# A minibinder interface with YunG

The starting design was a helical minibinder of 93 residues, set against YunG from Bacillota through its second helix, its fifth helix and the loop preceding the fifth.

Target sequence: MEYKFWGWETADCKPIAEEYKGLKTPRDMYDAMTHVWCERSCAPSCRAEWSKDNMTAGQCSITSFLVQDIFGGEVYGVPLDGGGFHCYNVVGDCRFDLTSEQFGGKVLVYDEKHPQSREKHFASEEKYERYLYIKKELKAYLEKLGK

Starting design: SEEEEDFRRFLELLRLFLENIRKNPQKAAEYFFEIMGLARKNRDERFLRAAARAFSSPEILQLIEELMELFREDDEFRHYPDFMRKVREAIRR

In silico complex, binder last:
Amino acid sequence: MEYKFWGWETADCKPIAEEYKGLKTPRDMYDAMTHVWCERSCAPSCRAEWSKDNMTAGQCSITSFLVQDIFGGEVYGVPLDGGGFHCYNVVGDCRFDLTSEQFGGKVLVYDEKHPQSREKHFASEEKYERYLYIKKELKAYLEKLGK
Amino acid sequence: SEEEEDFRRFLELLRLFLENIRKNPQKAAEYFFEIMGLARKNRDERFLRAAARAFSSPEILQLIEELMELFREDDEFRHYPDFMRKVREAIRR
């Protein structure tokens, strides 16, 4: 099966929590998140780009920290044109970016030089609420599927 | 219409931003990101003109700059330089 997110071929890490055992790899999580990502979960400044054909727009930080909840590992950033960092995940030998599609075919540099702080990101109440929203919706979706 | 609803929200966000910029930088930044989002979503010049009026004071422009430096690592920061370029242009008109 072929996926559209960067690093999908080697994203073989397993969930670290029993409640998420139905997500065998990050590929399974990507499948579930395509049913969860929405305009409400999109970062407010990015909503101009969000659509069903660009579902990962504005989703990187909250998705990356949810990945960290499920699979463990670290969150790193890619420096962006105009400033700021795009979040992605490293779990052991697995490096992947579930929300990379928002950049089209542009190749990002995933060099692990810019660790991202969960505490710093979630100091934003607005961001924390969007993270709680996708966490709740993911759990509801998995329960609907019996997973 | 959705654009009219967006503009009402945009004006409210400008008020909330100005109320919080000195006393609650975290909350002010959240409002600012949403302000940018609505301005980027809606191409009607009313949005930039309203922001230009709200931010025309040199003191407010300086506070915005100081605030956004605290959030320069956030992915939403990537939209800030272009947005402010447009706002500054609108202030000069």

Helix 2 reached from the target's Pro44 and Ser45 to its Glu125 and Glu126. The loop ran beside the target strand bearing Gly84 and Phe85, and helix 5 lay between that strand and Ser45. All structures and outcomes described here were computed, with predicted complexes judged at their interface, and none was measured. Each variant was built from and compared with the incumbent, the best design so far.

## The faces around the target's Ser45

Asp74Ala/Glu76Asp ranked far lower than the start. In the loop, alanine gave up a salt bridge to the target's Lys127. On helix 5, the shorter Asp76 still hydrogen-bonded to the target's Ser45 but no longer reached Ala43. The lost charge pairing seemed the likelier cost, although neither swap was isolated.

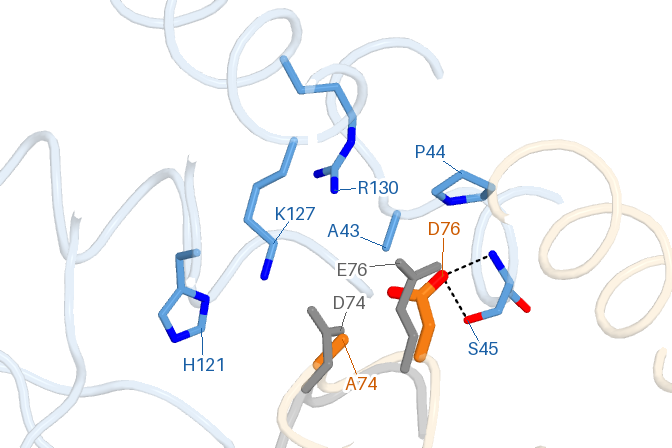
Glu76Asp and Asp74Ala near target Ser45 and Lys127, with old side chains gray, new ones orange and target residues blue. Here and below, any dashes link polar atoms that lie close in one sampled model; the text follows the consensus of the predictions, so the two can differ.

Glu30Asp/Arg40Met/Asp75Ser/Glu76Val was strongly disfavored by the calculation. On helix 2, Asp30 traded hydrogen bonds with the target's backbone for one to Ser124, and Met40 lost the salt bridge to target Glu49. Ser75 left the target's Cys60. Neither Met40 nor Val76 preserved its predecessor's hydrogen bonding to target Ser45, suggesting that nonpolar side chains suited this site poorly.

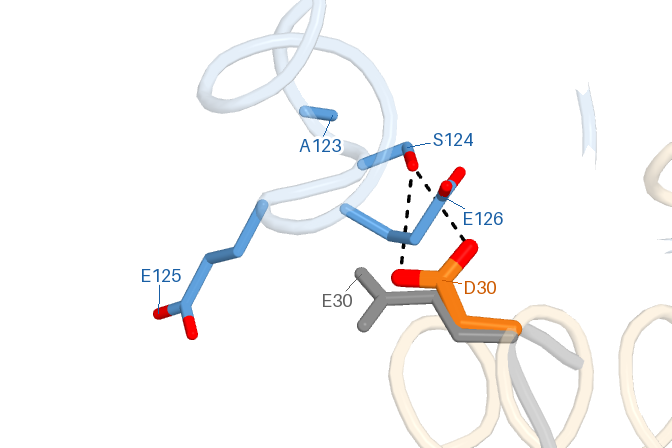
Glu30Asp beside target Ser124, Glu125 and Glu126.

Gly37Tyr/Arg49Lys scored far below the start and could not be placed reliably. The binder's Arg49, on helix 3, had made no lasting contact, whereas Gly37, on helix 2, had grazed the target's Pro44 and Ser45. An aromatic ring may have lacked room there.

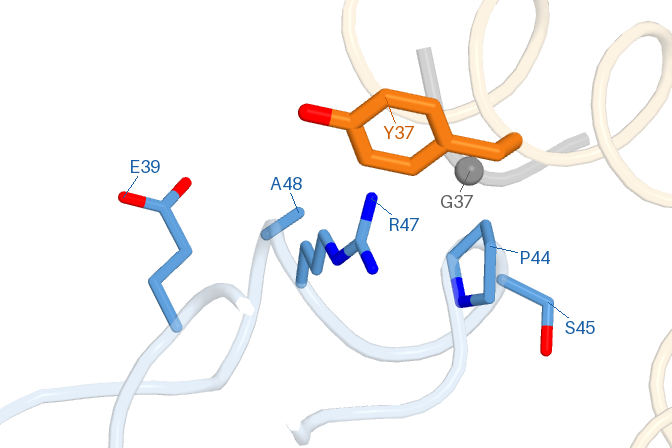
Gly37Tyr near target Pro44, Ser45 and Ala48.

With Arg40Leu/Arg72Gln/Asp74Asn/Glu76Lys, predicted binding was much weaker, and the pose became uncertain. The swaps removed the charges paired with target Glu49 and Lys127 and reversed the charge beside target Ser45, so several explanations were possible.

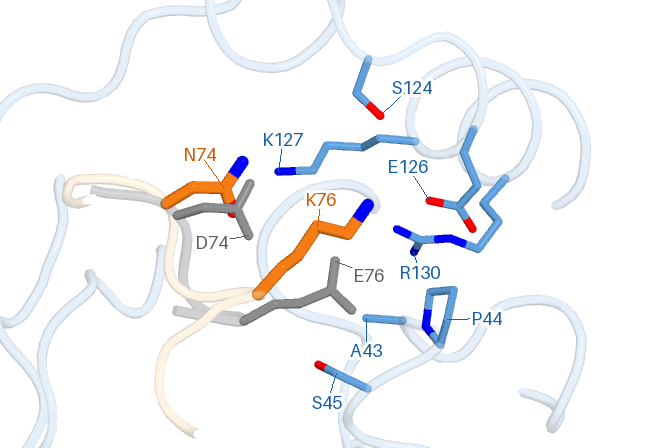
Glu76Lys and Asp74Asn, overlaid on the earlier pose, near target Ser45 and Lys127.

## The target's strand and the binder's second helix

Glu73His/Phe77Val ranked higher and became the incumbent. In the loop, His73 rested against the target's Lys120 and His121, giving up a salt bridge to Lys120 and a backbone bond to Phe85. On helix 5, Val77 retained contact with target Gly83, to which Arg78 gained a backbone hydrogen bond. The smaller valine may have let the main chains approach, but the swaps' contributions were not separated.

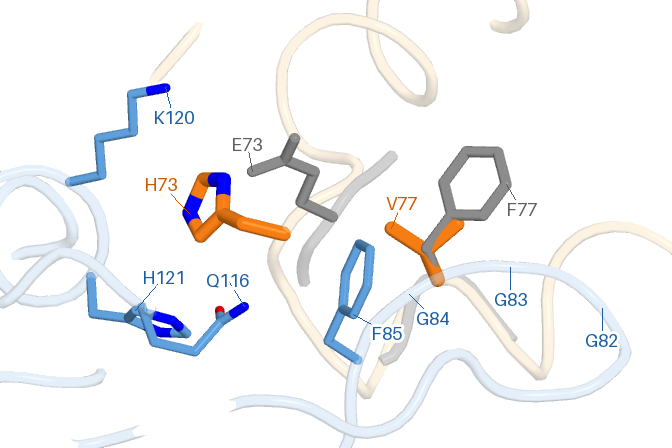
Glu73His and Phe77Val with target Gly83, Phe85, Lys120 and His121.

Met36Ile/Arg78Leu was predicted to impair binding. Ile36, on helix 2, still touched the target's Ser45, and Leu78 still met target Leu80, but the backbone bond to Gly83 disappeared. Because that bond involved no side chain, leucine may have acted by shifting helix 5.

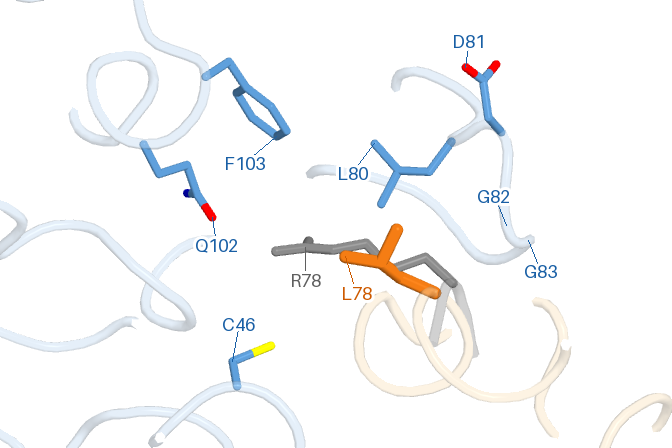
Arg78Leu near target Leu80, Gly83 and Gln102.

Glu34Asp/Lys41Phe, both on helix 2, ranked far lower. Asp34 only brushed the target's Pro44, against which the longer glutamate had rested, and Phe41 found no steady partner. The binder's Glu30 and Arg40 also lost hydrogen bonds to the target's backbone, suggesting a wider loosening of the helix.

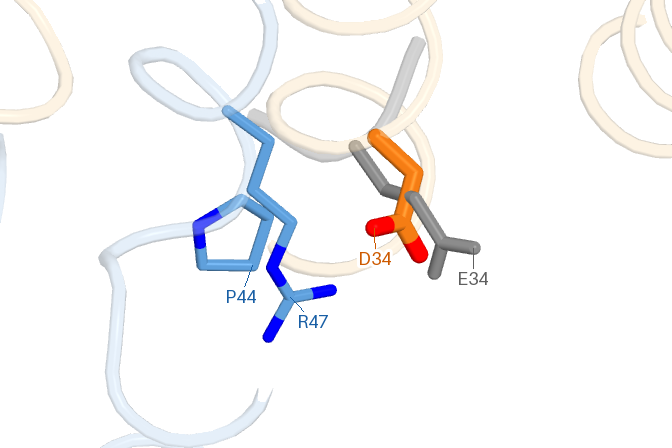
Glu34Asp beside target Pro44 and Arg47.

Glu30Leu/Glu34His/Lys41Glu/Asp74Tyr scored far below the incumbent, with no dependable placement. It replaced the acids facing the target's Glu125 backbone, Pro44 and Lys127 all at once, so no single cause could be assigned.

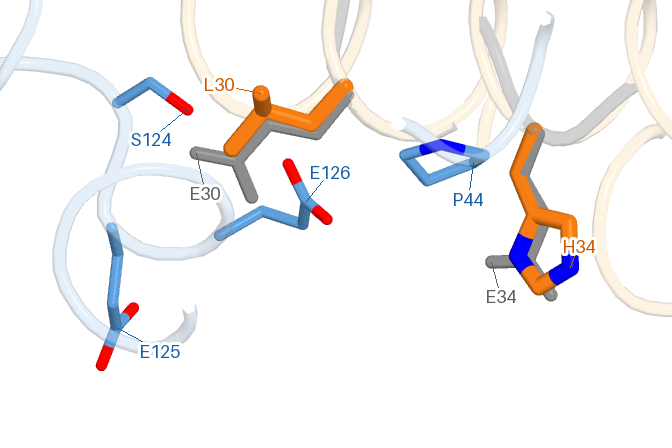
Glu30Leu and Glu34His, overlaid on the earlier pose, near target Pro44, Glu125 and Glu126.

## The loop and the target's Lys127

Met36Leu/Asp74Glu left predicted binding essentially unchanged. Leu36 drew back from the target's Ser45, while Glu74 kept the salt bridge to target Lys127. That flexible lysine apparently accommodated an acid of either length.

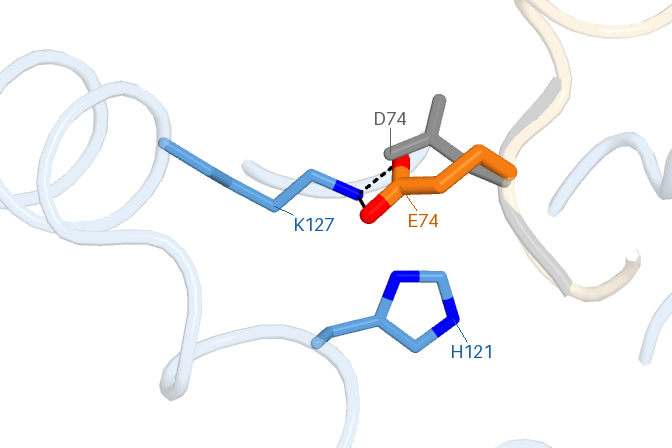
Asp74Glu with target His121 and Lys127.

Gln26Tyr/His73Glu/Glu76Gln/Lys86Gln also ranked level with the incumbent. Tyr26, on helix 2, kept contact with target Ala123 but not Ser124, and position 86, on helix 5, stayed unengaged. Gln76 preserved the hydrogen bonds to target Ser45, which evidently needed no charge. Glu73 regained its backbone bond to target Phe85, and the tolerated reversal hinted that histidine was not essential.

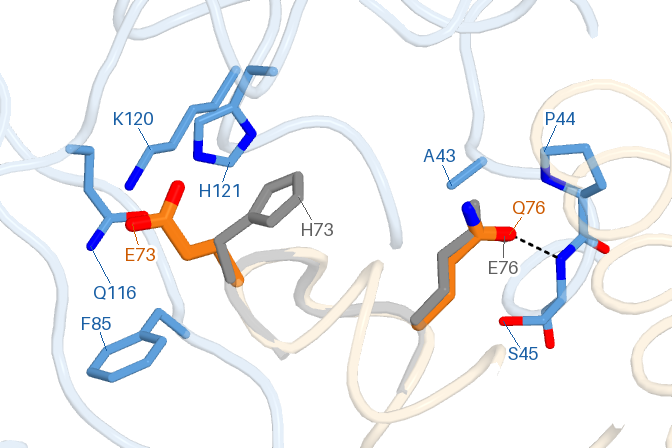
Glu76Gln and His73Glu near target Ser45, Phe85 and Lys120.

Asp74His/Glu76Asp scored about the same as the incumbent. His74 replaced the salt bridge with a hydrogen bond and close contact to target Lys127, and Asp76 still bonded to target Ser45. Position 74 therefore seemed to need engagement with the lysine more than a negative charge. The result also pointed toward Ala74 as the first variant's liability, although the backgrounds differed.

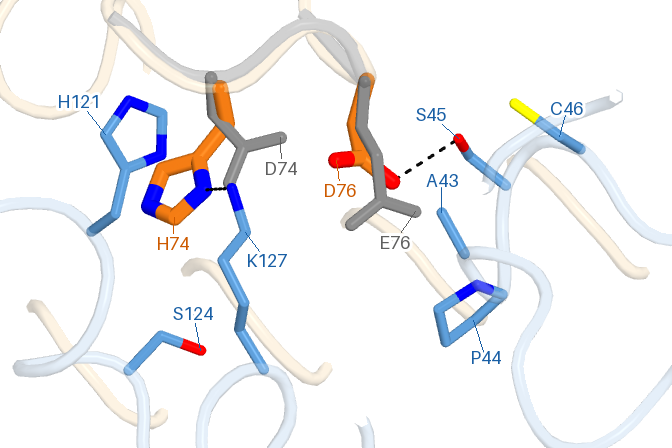
Glu76Asp and Asp74His with target Ser45 and Lys127.

For Asp74Leu/Arg78Lys, predicted binding was far weaker. Leu74 left the target's Lys127 for His121, and the binder's Asp75 took up the salt bridge without rescuing the variant. Lys78 gained a hydrogen bond to target Gln102 but lost the backbone bond to Gly83. Either departure could have mattered.

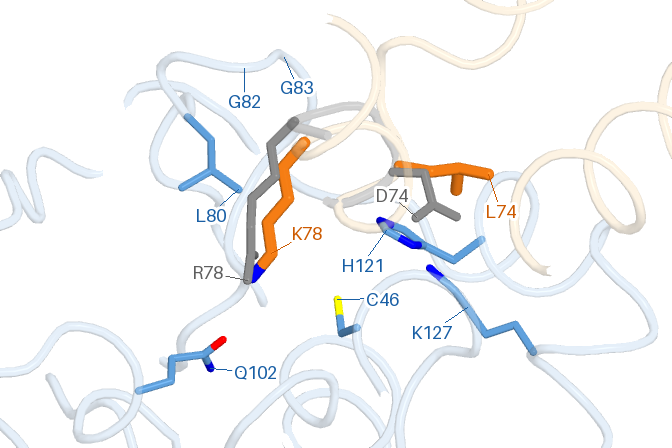
Arg78Lys and Asp74Leu near target Gly83, Gln102, His121 and Lys127.

## The fifth helix and its neighbors

Lys27Gln/Arg72Leu/Asp75Val/Pro81Glu was heavily disfavored by the calculation, and its position on the target was unresolved. Lys27, on helix 2, and Arg72, in the loop, had made only glancing contacts. The helix 5 swaps, facing target Cys60 and Gly82, were thus plausible causes, though unconfirmed.

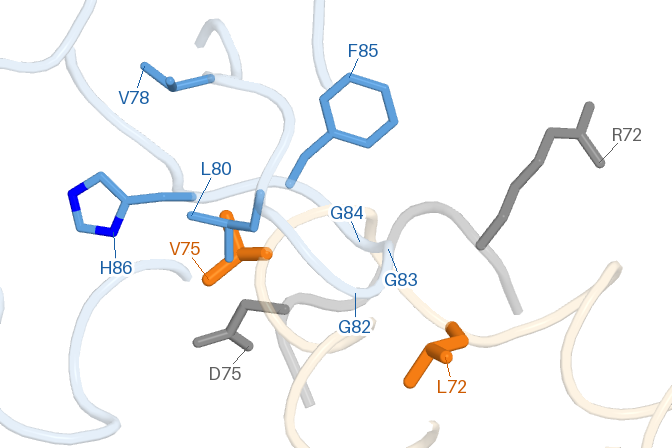
Asp75Val and Arg72Leu, overlaid on the earlier pose, near target Gly84 and Phe85.

Gln26Tyr/Glu30Thr/Glu76Asp/Arg78Gln ranked alongside the incumbent. Tyr26 again met target Ala123, and Thr30 touched target Glu126 without the former backbone hydrogen bonds. Asp76 maintained bonding to target Ser45, and Gln78 kept both the Leu80 contact and the backbone bond to Gly83. Arginine's charge thus appeared dispensable when that arrangement survived.

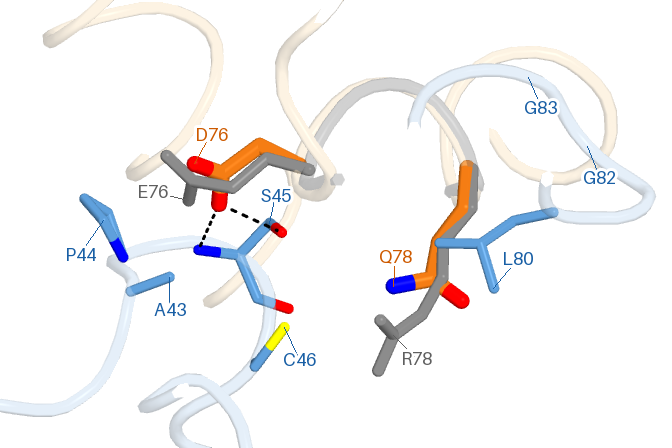
Glu76Asp and Arg78Gln with target Ser45, Leu80 and Gly83.

Glu30Asp/Leu70Glu/Asp75Glu/Glu76Gln was predicted to improve binding and became the incumbent. The longer Glu75 lay against the target's Gly58 and Cys60 and hydrogen-bonded to both the backbone and side chain of Ser61. Gln76 kept its bonds to target Ser45 while removing a negative charge near target Glu126. Asp30 bonded to target Ser124, and Glu70, on helix 4, made no persistent contact. Since Gln76 had appeared earlier without a net gain, the reach of Glu75 was an attractive explanation, though not an isolated one.

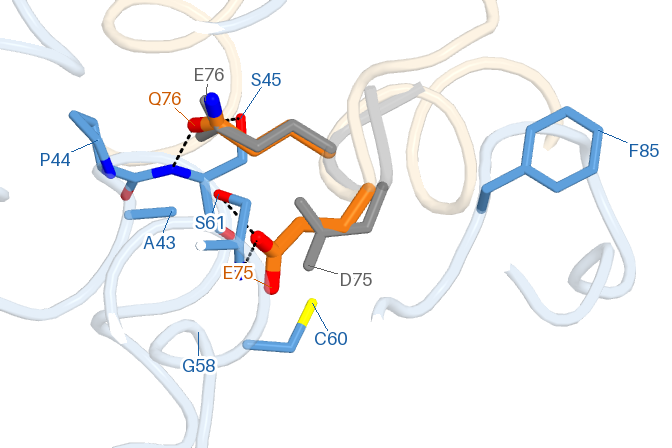
Glu76Gln and Asp75Glu with target Ser45, Gly58, Cys60 and Ser61.

His79Phe/Pro81Gly made no clear difference to the ranking. Phe79 extended its contact from target Ser45 to Cys46, while Gly81 lost touch with target Gly82. The changes may have offset each other or mattered little.

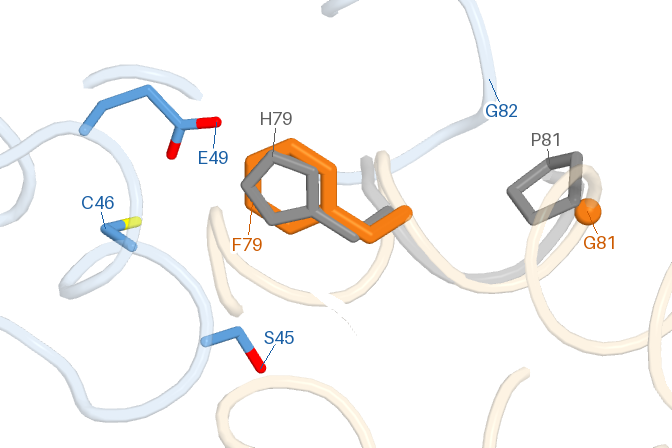
His79Phe and Pro81Gly near target Ser45, Cys46 and Gly82.

Phe33Met/Arg72Lys/Glu75Lys/Gln76Leu ranked far lower and yielded no trustworthy pose. Phe33, on helix 2, and Arg72 had bonded through their backbones to target Ser45 and Gly84. The helix 5 swaps were the more obvious suspects, since lysine could not accept glutamate's hydrogen bonds from target Ser61, and leucine offered no polar group to Ser45.

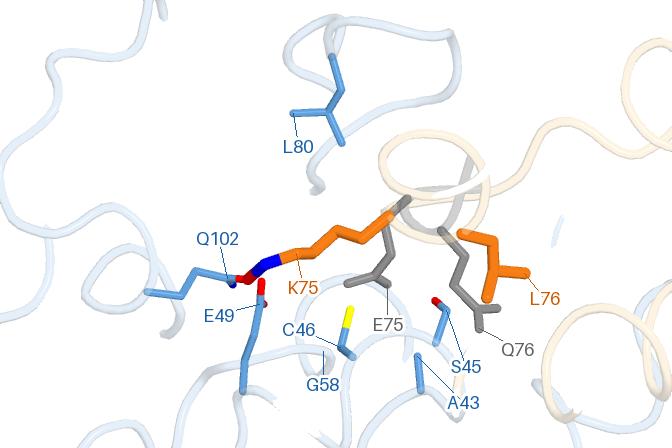
Glu75Lys and Gln76Leu near target Ser45, Gly58 and Leu80.

## The interface as a whole

The best design carried Glu30Asp/Leu70Glu/Glu73His/Asp75Glu/Glu76Gln/Phe77Val. It ranked far higher than the start, and its interface was predicted with confidence.

Final design: SEEEEDFRRFLELLRLFLENIRKNPQKAADYFFEIMGLARKNRDERFLRAAARAFSSPEILQLIEELMEEFRHDEQVRHYPDFMRKVREAIRR

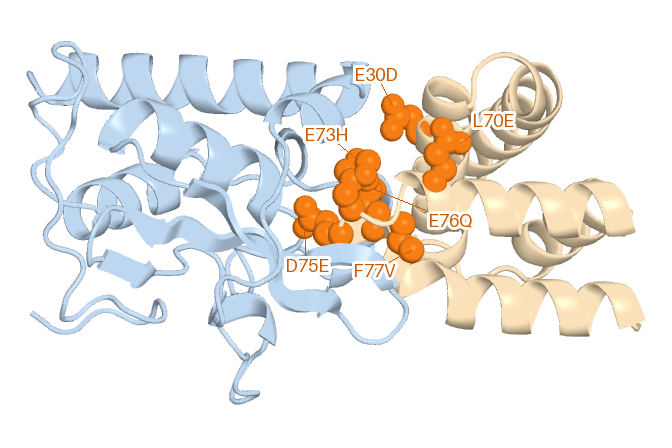
The final complex, with the target pale blue, the binder pale orange and side chains that differ from the start as orange spheres.

The predictions favored an interface centered on binder positions 74 to 78, although every variant combined swaps, leaving individual preferences as inferences. Position 74 needed to engage target Lys127, as aspartate, glutamate and histidine did. Position 75 did best with a glutamate reaching target Ser61, and position 76 with a hydrogen-bonding partner for target Ser45, whether glutamine, glutamate or aspartate. Valine at 77 and arginine or glutamine at 78 suited a close backbone approach to target Gly83.

On helix 2, the calculations favored keeping Arg40 opposite target Glu49, Glu34 beside target Pro44 and glycine at 37, while position 30 accepted several polar residues. They argued against nonpolar side chains at 40 and 74 to 76, lysine at 75 or 76, leucine or lysine at 78, and bulk at 37.